The target was a bacterial Mrr-like N-terminal domain-containing restriction system protein, possibly represented here by a single domain. Its site combined helical segments with a neighbouring loop, and the binder was a nanobody, numbered sequentially along its chain. All structures and binding outcomes were computed, and none was checked by experiment.

Target sequence: MVTKESLKQWIIECLQERNGSARPREVSKYVWDNYEADLKNSGDMLYTWQYDIRWAAQQLRDEGTLRPVNRRKDLPWELA

Starting nanobody: QVQLAETGGGLVQPGGARTLSCAASESIEDFDFMGWYRQAPGKPRELVAEIFFFGGTIYGDSLKGRFTISRDNAANTVNLQMNNLAPEDTALYYCNAFELTDDHFERYWGQGTQVTVSS

Co-folded model of the target and the binder:
Amino acid sequence: MVTKESLKQWIIECLQERNGSARPREVSKYVWDNYEADLKNSGDMLYTWQYDIRWAAQQLRDEGTLRPVNRRKDLPWELA
Amino acid sequence: QVQLAETGGGLVQPGGARTLSCAASESIEDFDFMGWYRQAPGKPRELVAEIFFFGGTIYGDSLKGRFTISRDNAANTVNLQMNNLAPEDTALYYCNAFELTDDHFERYWGQGTQVTVSS
């Protein structure tokens, strides 16, 4: 079962493979490329995961795992 | 203002095939994903197919592999190939598109194109 905690872990994996930094679209592609089958078996998450990833990234920033973003849009997500 | 325009609907015999196209007023590469929904009379709207900007696809459970979604970047369209059509596929078919930003999303809908499968 894919959960919102799964999405947090997958964001971290993606960033670790990309020297600590990736744009949101790159994270989305990474998640699909590596976890498509898991998403397809996840029920409603199959249809919401791209939205949920943004929520998960914000939680990681709140927790200090990702660097805070400033007010600019489209900035990469970065490990702290 | 983003506009989506569906074409390709009409009357088709059972077992037949049809391709729907969705043209967008801006580059389809600007959307995080685009897709097709359908609504038959008296039923809720249901997902038919979605295609992500990187090419990944998902399909509604009831389609049994008969439908294929694709992008045509040169034509700036997203297309739905429908095969082995049955009366149960009769519906109004809608194109949609999503732009996702860090803060929110924008969803756009076409006006729909009717596909009618009759014996």

The target's helices presented aromatic and aliphatic residues (W32, L46, Y47, W49, Y51), polar ones (S28, Q50) and basic ones (R25, K29, R54), while the loop carried R71, R72 and K73. The starting design served as the first reference, and each variant was built from, and compared with, the best design up to that point.

The first variant combined F33N in CDR1 with F54Q in CDR2. F33 had rested against target Q50 and Y51, and F54 against target K29 and W32. The variant was predicted to bind worse and was dropped. It could not be placed reliably on the target, perhaps because two polar amides offered too little nonpolar surface in place of the rings.

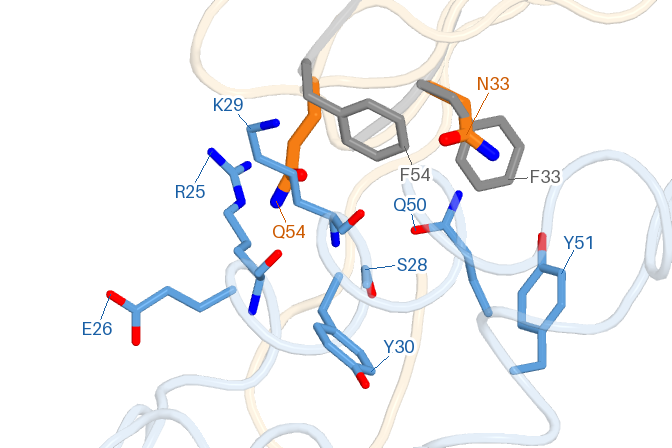
F33N and F54Q overlaid on the reference pose near target K29, Q50 and Y51, with old side chains gray, new ones orange and target residues blue. In every panel, a dashed line is a polar contact in that particular model; only those that persist from model to model count as bonds in the text.

F105Y added a hydroxyl to a CDR3 ring that lay against target Y51. Predicted binding was stronger, and this variant became the reference. Y105 kept the same partner, so the contacts did not explain the gain.

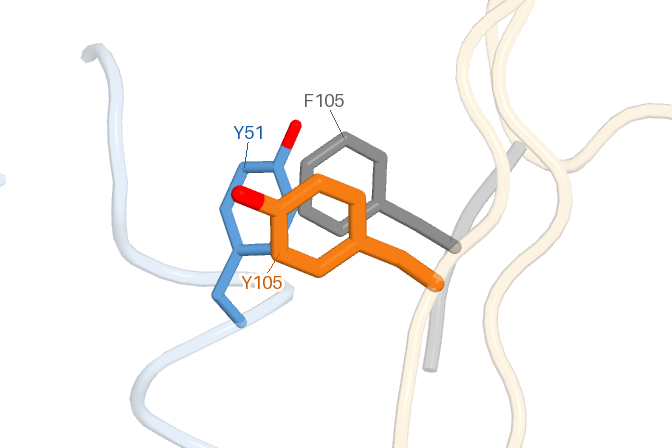
F105Y beside target Y51.

F52V shortened a CDR2 side chain that contacted target W32 and W49. The result was a large predicted loss, and F52 stayed. No dependable binding arrangement emerged; a short, branched valine probably could not reach across the tryptophan surface.

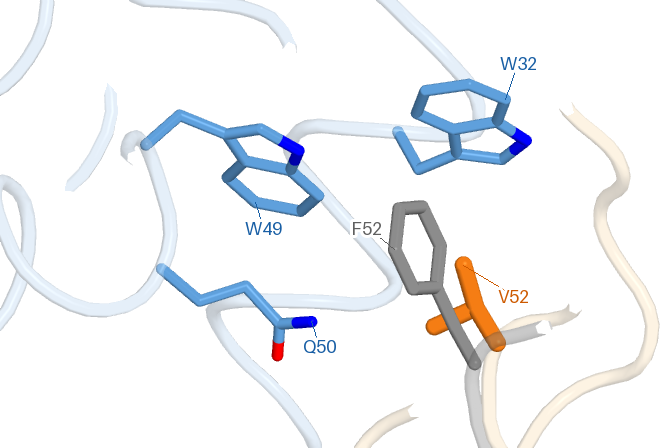
F52V with target W32, W49 and Q50.

I58W and D103W were introduced together. I58 in CDR2 had nestled against target W32, L46 and Y47, and D103 in CDR3 had formed a salt bridge with target R71. The pair was predicted to diminish binding greatly and was discarded. The docking became uncertain. Crowding at position 58 was a plausible cause, but could not be separated from the change at 103.

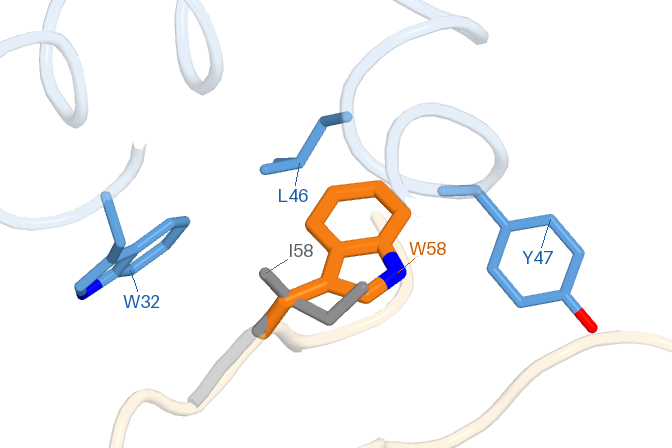
I58W with target W32, L46 and Y47.

F98K placed a positive charge in CDR3 where a ring had contacted target Y51. Predicted binding was about the same, and the reference was retained. K98 only grazed Y51, and binder F52 lost touch with target W49, suggesting that the ring at 98 contributed little.

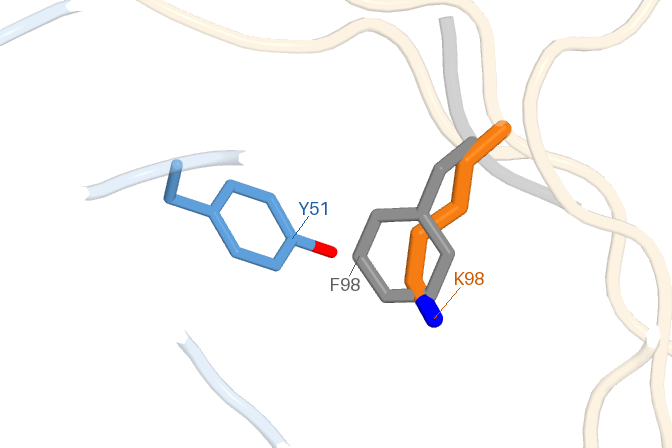
F98K near target Y51.

The next variant paired D30S with T101Y. D30 in CDR1 had made a backbone hydrogen bond to target R25, while T101 in CDR3 had only brushed target R54. It was predicted to bind better, and both changes were carried forward. S30 made backbone hydrogen bonds to target R25 and K73, and Y101 settled against K73. An aromatic ring can cover the hydrocarbon stem of a lysine, so engaging the loop may have helped, although neither change was tested alone.

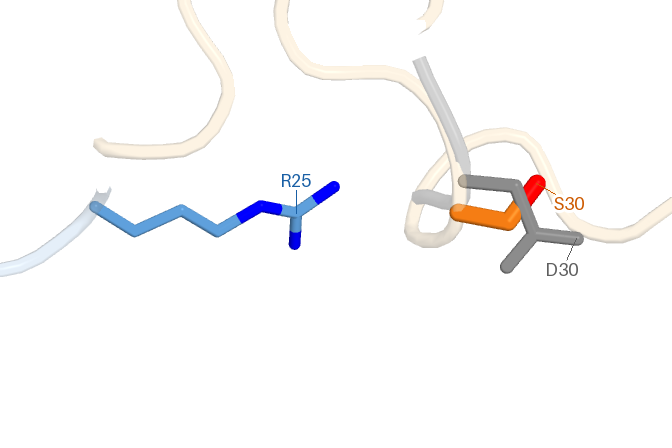
D30S near target R25.

F54D and L100Y altered two hydrophobic contacts. F54 had lain across target S28, K29, W32 and W49, and L100 in CDR3 against target Q50, Y51 and R54. Predicted binding was much weaker, and neither change was kept. The model found no convincing placement. A carboxylate beside tryptophans, a bulky ring in the space of a leucine, or both could have been responsible.

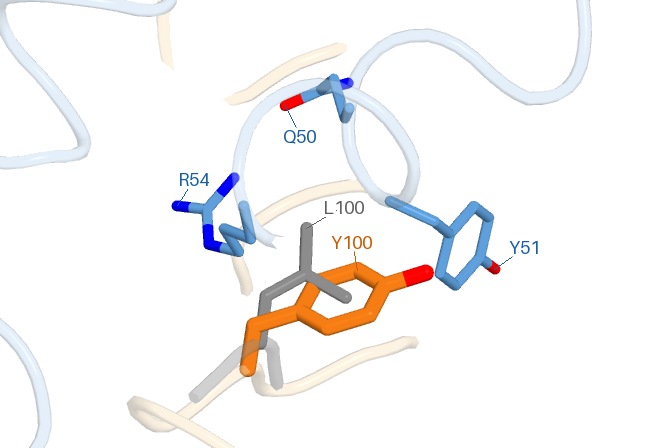
L100Y overlaid on the reference pose, with target Q50, Y51 and R54.

S30Q and D103Y replaced the serine whose backbone bonded to target R25 and K73 and the aspartate paired with target R71. Predicted binding was essentially unchanged, so the reference stood. Q30 kept only the R25 bond, and Y103 lay against R71 without a salt bridge. That charge pair appeared dispensable, possibly because a ring can also associate favourably with arginine.

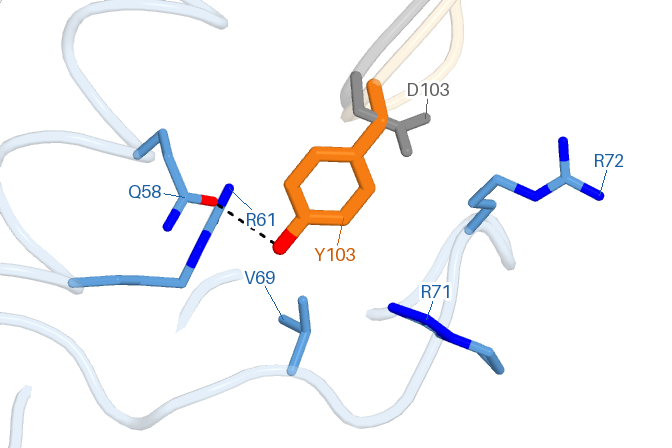
D103Y among target R61, V69, R71 and R72.

F52M exchanged the ring contacting target W32, W49 and Q50 for a flexible thioether chain. It made no appreciable difference to predicted binding and was not adopted. M52 still reached W32 and Q50, though not W49. Set beside the valine result, this suggested that the position needed hydrophobic reach more than aromaticity.

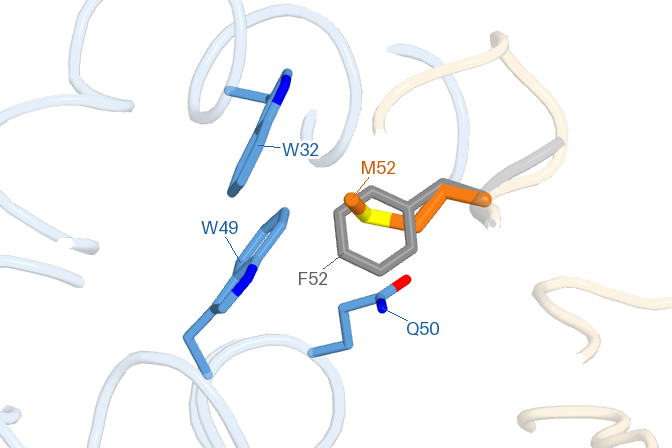
F52M with target W32, W49 and Q50.

F31Y was combined with L100D. F31 in CDR1 had made only glancing contact with target R25, whereas L100 had fitted against target Q50, Y51 and R54. A predicted loss followed, and the variant was set aside. Y31 remained marginal, while D100 contacted target P24 and formed a salt bridge with R54. Among other shifts, binder D102 gained contact with target V69 and L75 but lost its hydrogen bond to W77. The new charge pair apparently did not make up for the leucine's packing.

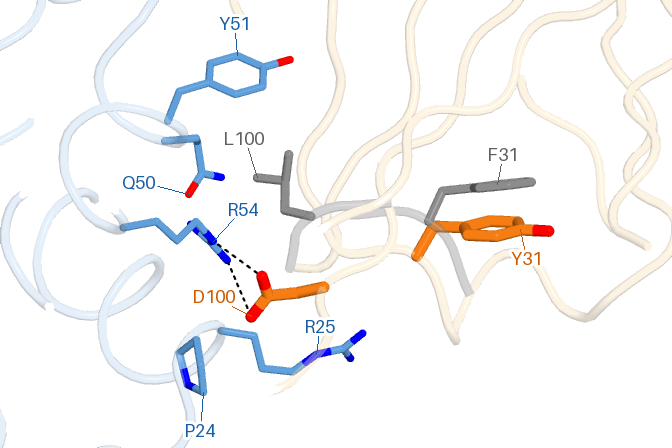
F31Y and L100D with target P24, R25, Q50, Y51 and R54.

F53E put an acid in CDR2 where a ring had rested on target R25. The change was predicted to diminish binding, and F53 was retained. E53 touched R25 without forming a salt bridge, and binder F52 lost contact with target Q50. This arginine seemed better served here by a flat aromatic face than by an opposite charge.

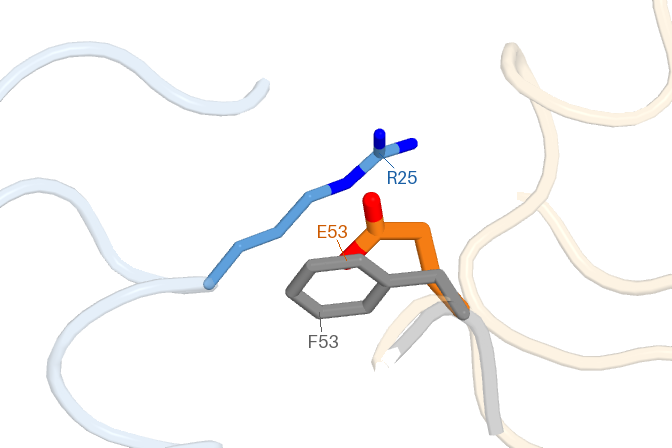
F53E beside target R25.

D32M and D103E changed two acidic residues. D32 in CDR1 had formed salt bridges with target R25 and R54, and D103 with target R71. This variant was predicted to bind far worse and went no further. E103 preserved its salt bridge, but M32 merely lay against target R25 and Q50, and binder F33 lost contact with target Y51. Removing the charge between the two arginines was the likelier cause, though it was not isolated.

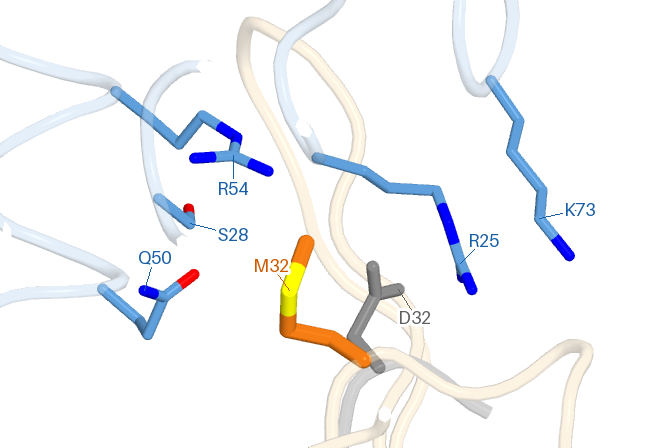
D32M with target R25, S28, Q50, R54 and K73.

H104Q and Y105F changed adjacent CDR3 residues, of which H104 had no persistent target contact and Y105 lay against target Y51. Predicted binding was weaker, leaving the reference in place. Q104 likewise found no lasting partner, F105 still met Y51, and binder F52 lost target Q50. The result agreed with the earlier preference for tyrosine at 105, although H104Q may have contributed.

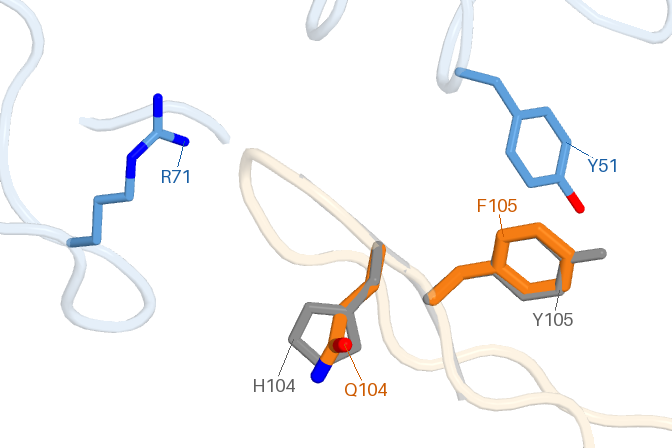
H104Q and Y105F with target Y51 and R71.

E29D and F98V each reduced the size of a side chain. E29 in CDR1 had made a backbone hydrogen bond to target R25, and F98 had contacted target Y51. Together they gave a predicted gain and defined a new reference. Both contacts persisted, while binder E99 gained contact with target K73, and binder D102 met target V69 and made a backbone-to-backbone hydrogen bond with R72. A smaller residue at 98 may have let CDR3 settle against the loop, but the credit could not be assigned to either change.

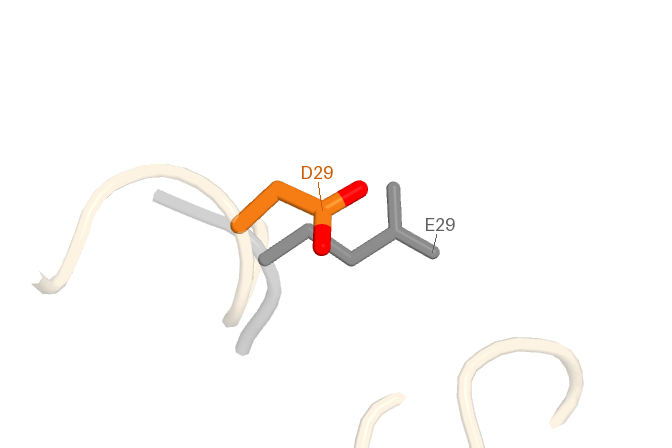
E29D, with no target residue close enough to be drawn.

I58V and L100K came next. I58 had contacted target W32, L46 and Y47, and L100 target Q50, Y51 and R54. The predicted loss was large, and both changes were rejected. V58 kept its partners, whereas K100 gave up the leucine's contacts for a hydrogen bond to target S28. Binder F31 gained a backbone hydrogen bond to target R25, but binder D32 lost its salt bridge with R54. The lysine was the more probable culprit, since it removed hydrophobic packing and brought positive charge to a basic patch.

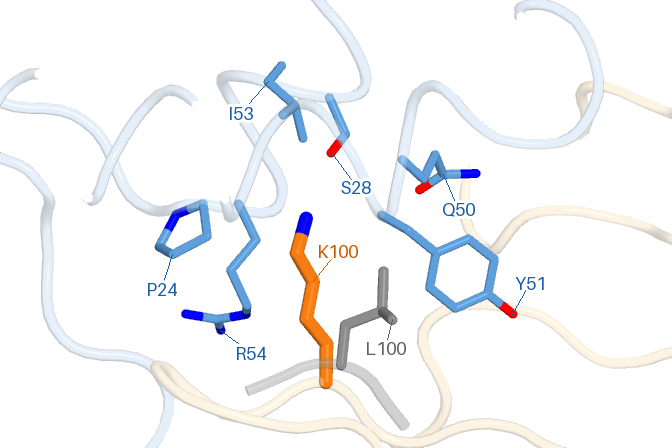
L100K with target P24, S28, Q50, Y51 and R54.

S30A and R107N removed a hydroxyl and a charge. S30 had bonded through its backbone to target R25 and K73, and R107 in CDR3 had hydrogen-bonded to target Y51. Predicted binding held roughly level, and the reference was kept. A30 preserved both bonds, as expected for main-chain interactions, while N107 had no stable contact. Neither original side chain appeared essential.

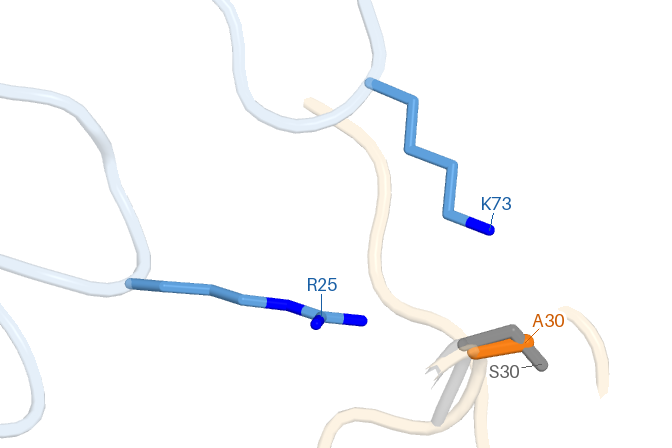
S30A with target R25 and K73.

The best design overall was the reference established by E29D and F98V, which also carried D30S, T101Y and F105Y. It was predicted to bind far better than the starting nanobody, and its interface was modelled with confidence.

Final nanobody: QVQLAETGGGLVQPGGARTLSCAASESIDSFDFMGWYRQAPGKPRELVAEIFFFGGTIYGDSLKGRFTISRDNAANTVNLQMNNLAPEDTALYYCNAVELYDDHYERYWGQGTQVTVSS

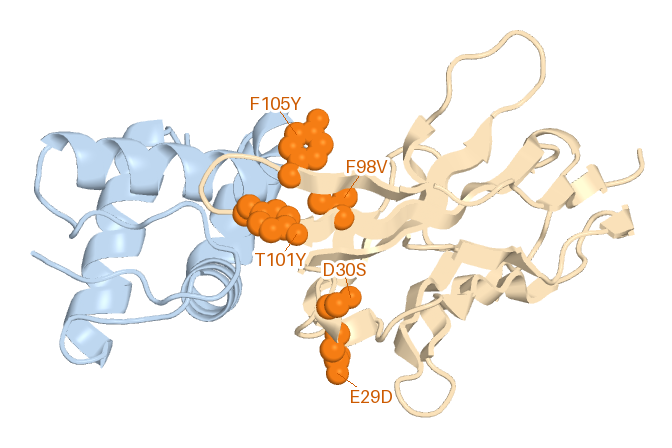
The whole final complex, with the target pale blue, the binder pale orange and side chains that differ from the start shown as orange spheres.

Overall, the predictions favoured a hydrophobic centre on the target's helices, flanked by contacts with its basic residues. Single changes supported a long hydrophobic side chain at binder position 52 against target W32, phenylalanine over glutamate at 53 against target R25, and tyrosine over phenylalanine at 105 against target Y51. Paired changes, less conclusively, supported keeping binder F33, F54, I58 and L100 on the aromatic surface, and D32 between target R25 and R54. The gains also accompanied closer engagement of the target's V69–K73 loop, in designs carrying S30 and Y101 and then D29 and V98. Binder positions 30, 98, 103 and 107 tolerated some variety. The predictions argued against shortening position 52 to valine, neutralising position 32, placing a charge or a bulky ring at 100, and trading the rings at 33, 53 and 54 for polar or acidic groups, even beside a positively charged target residue.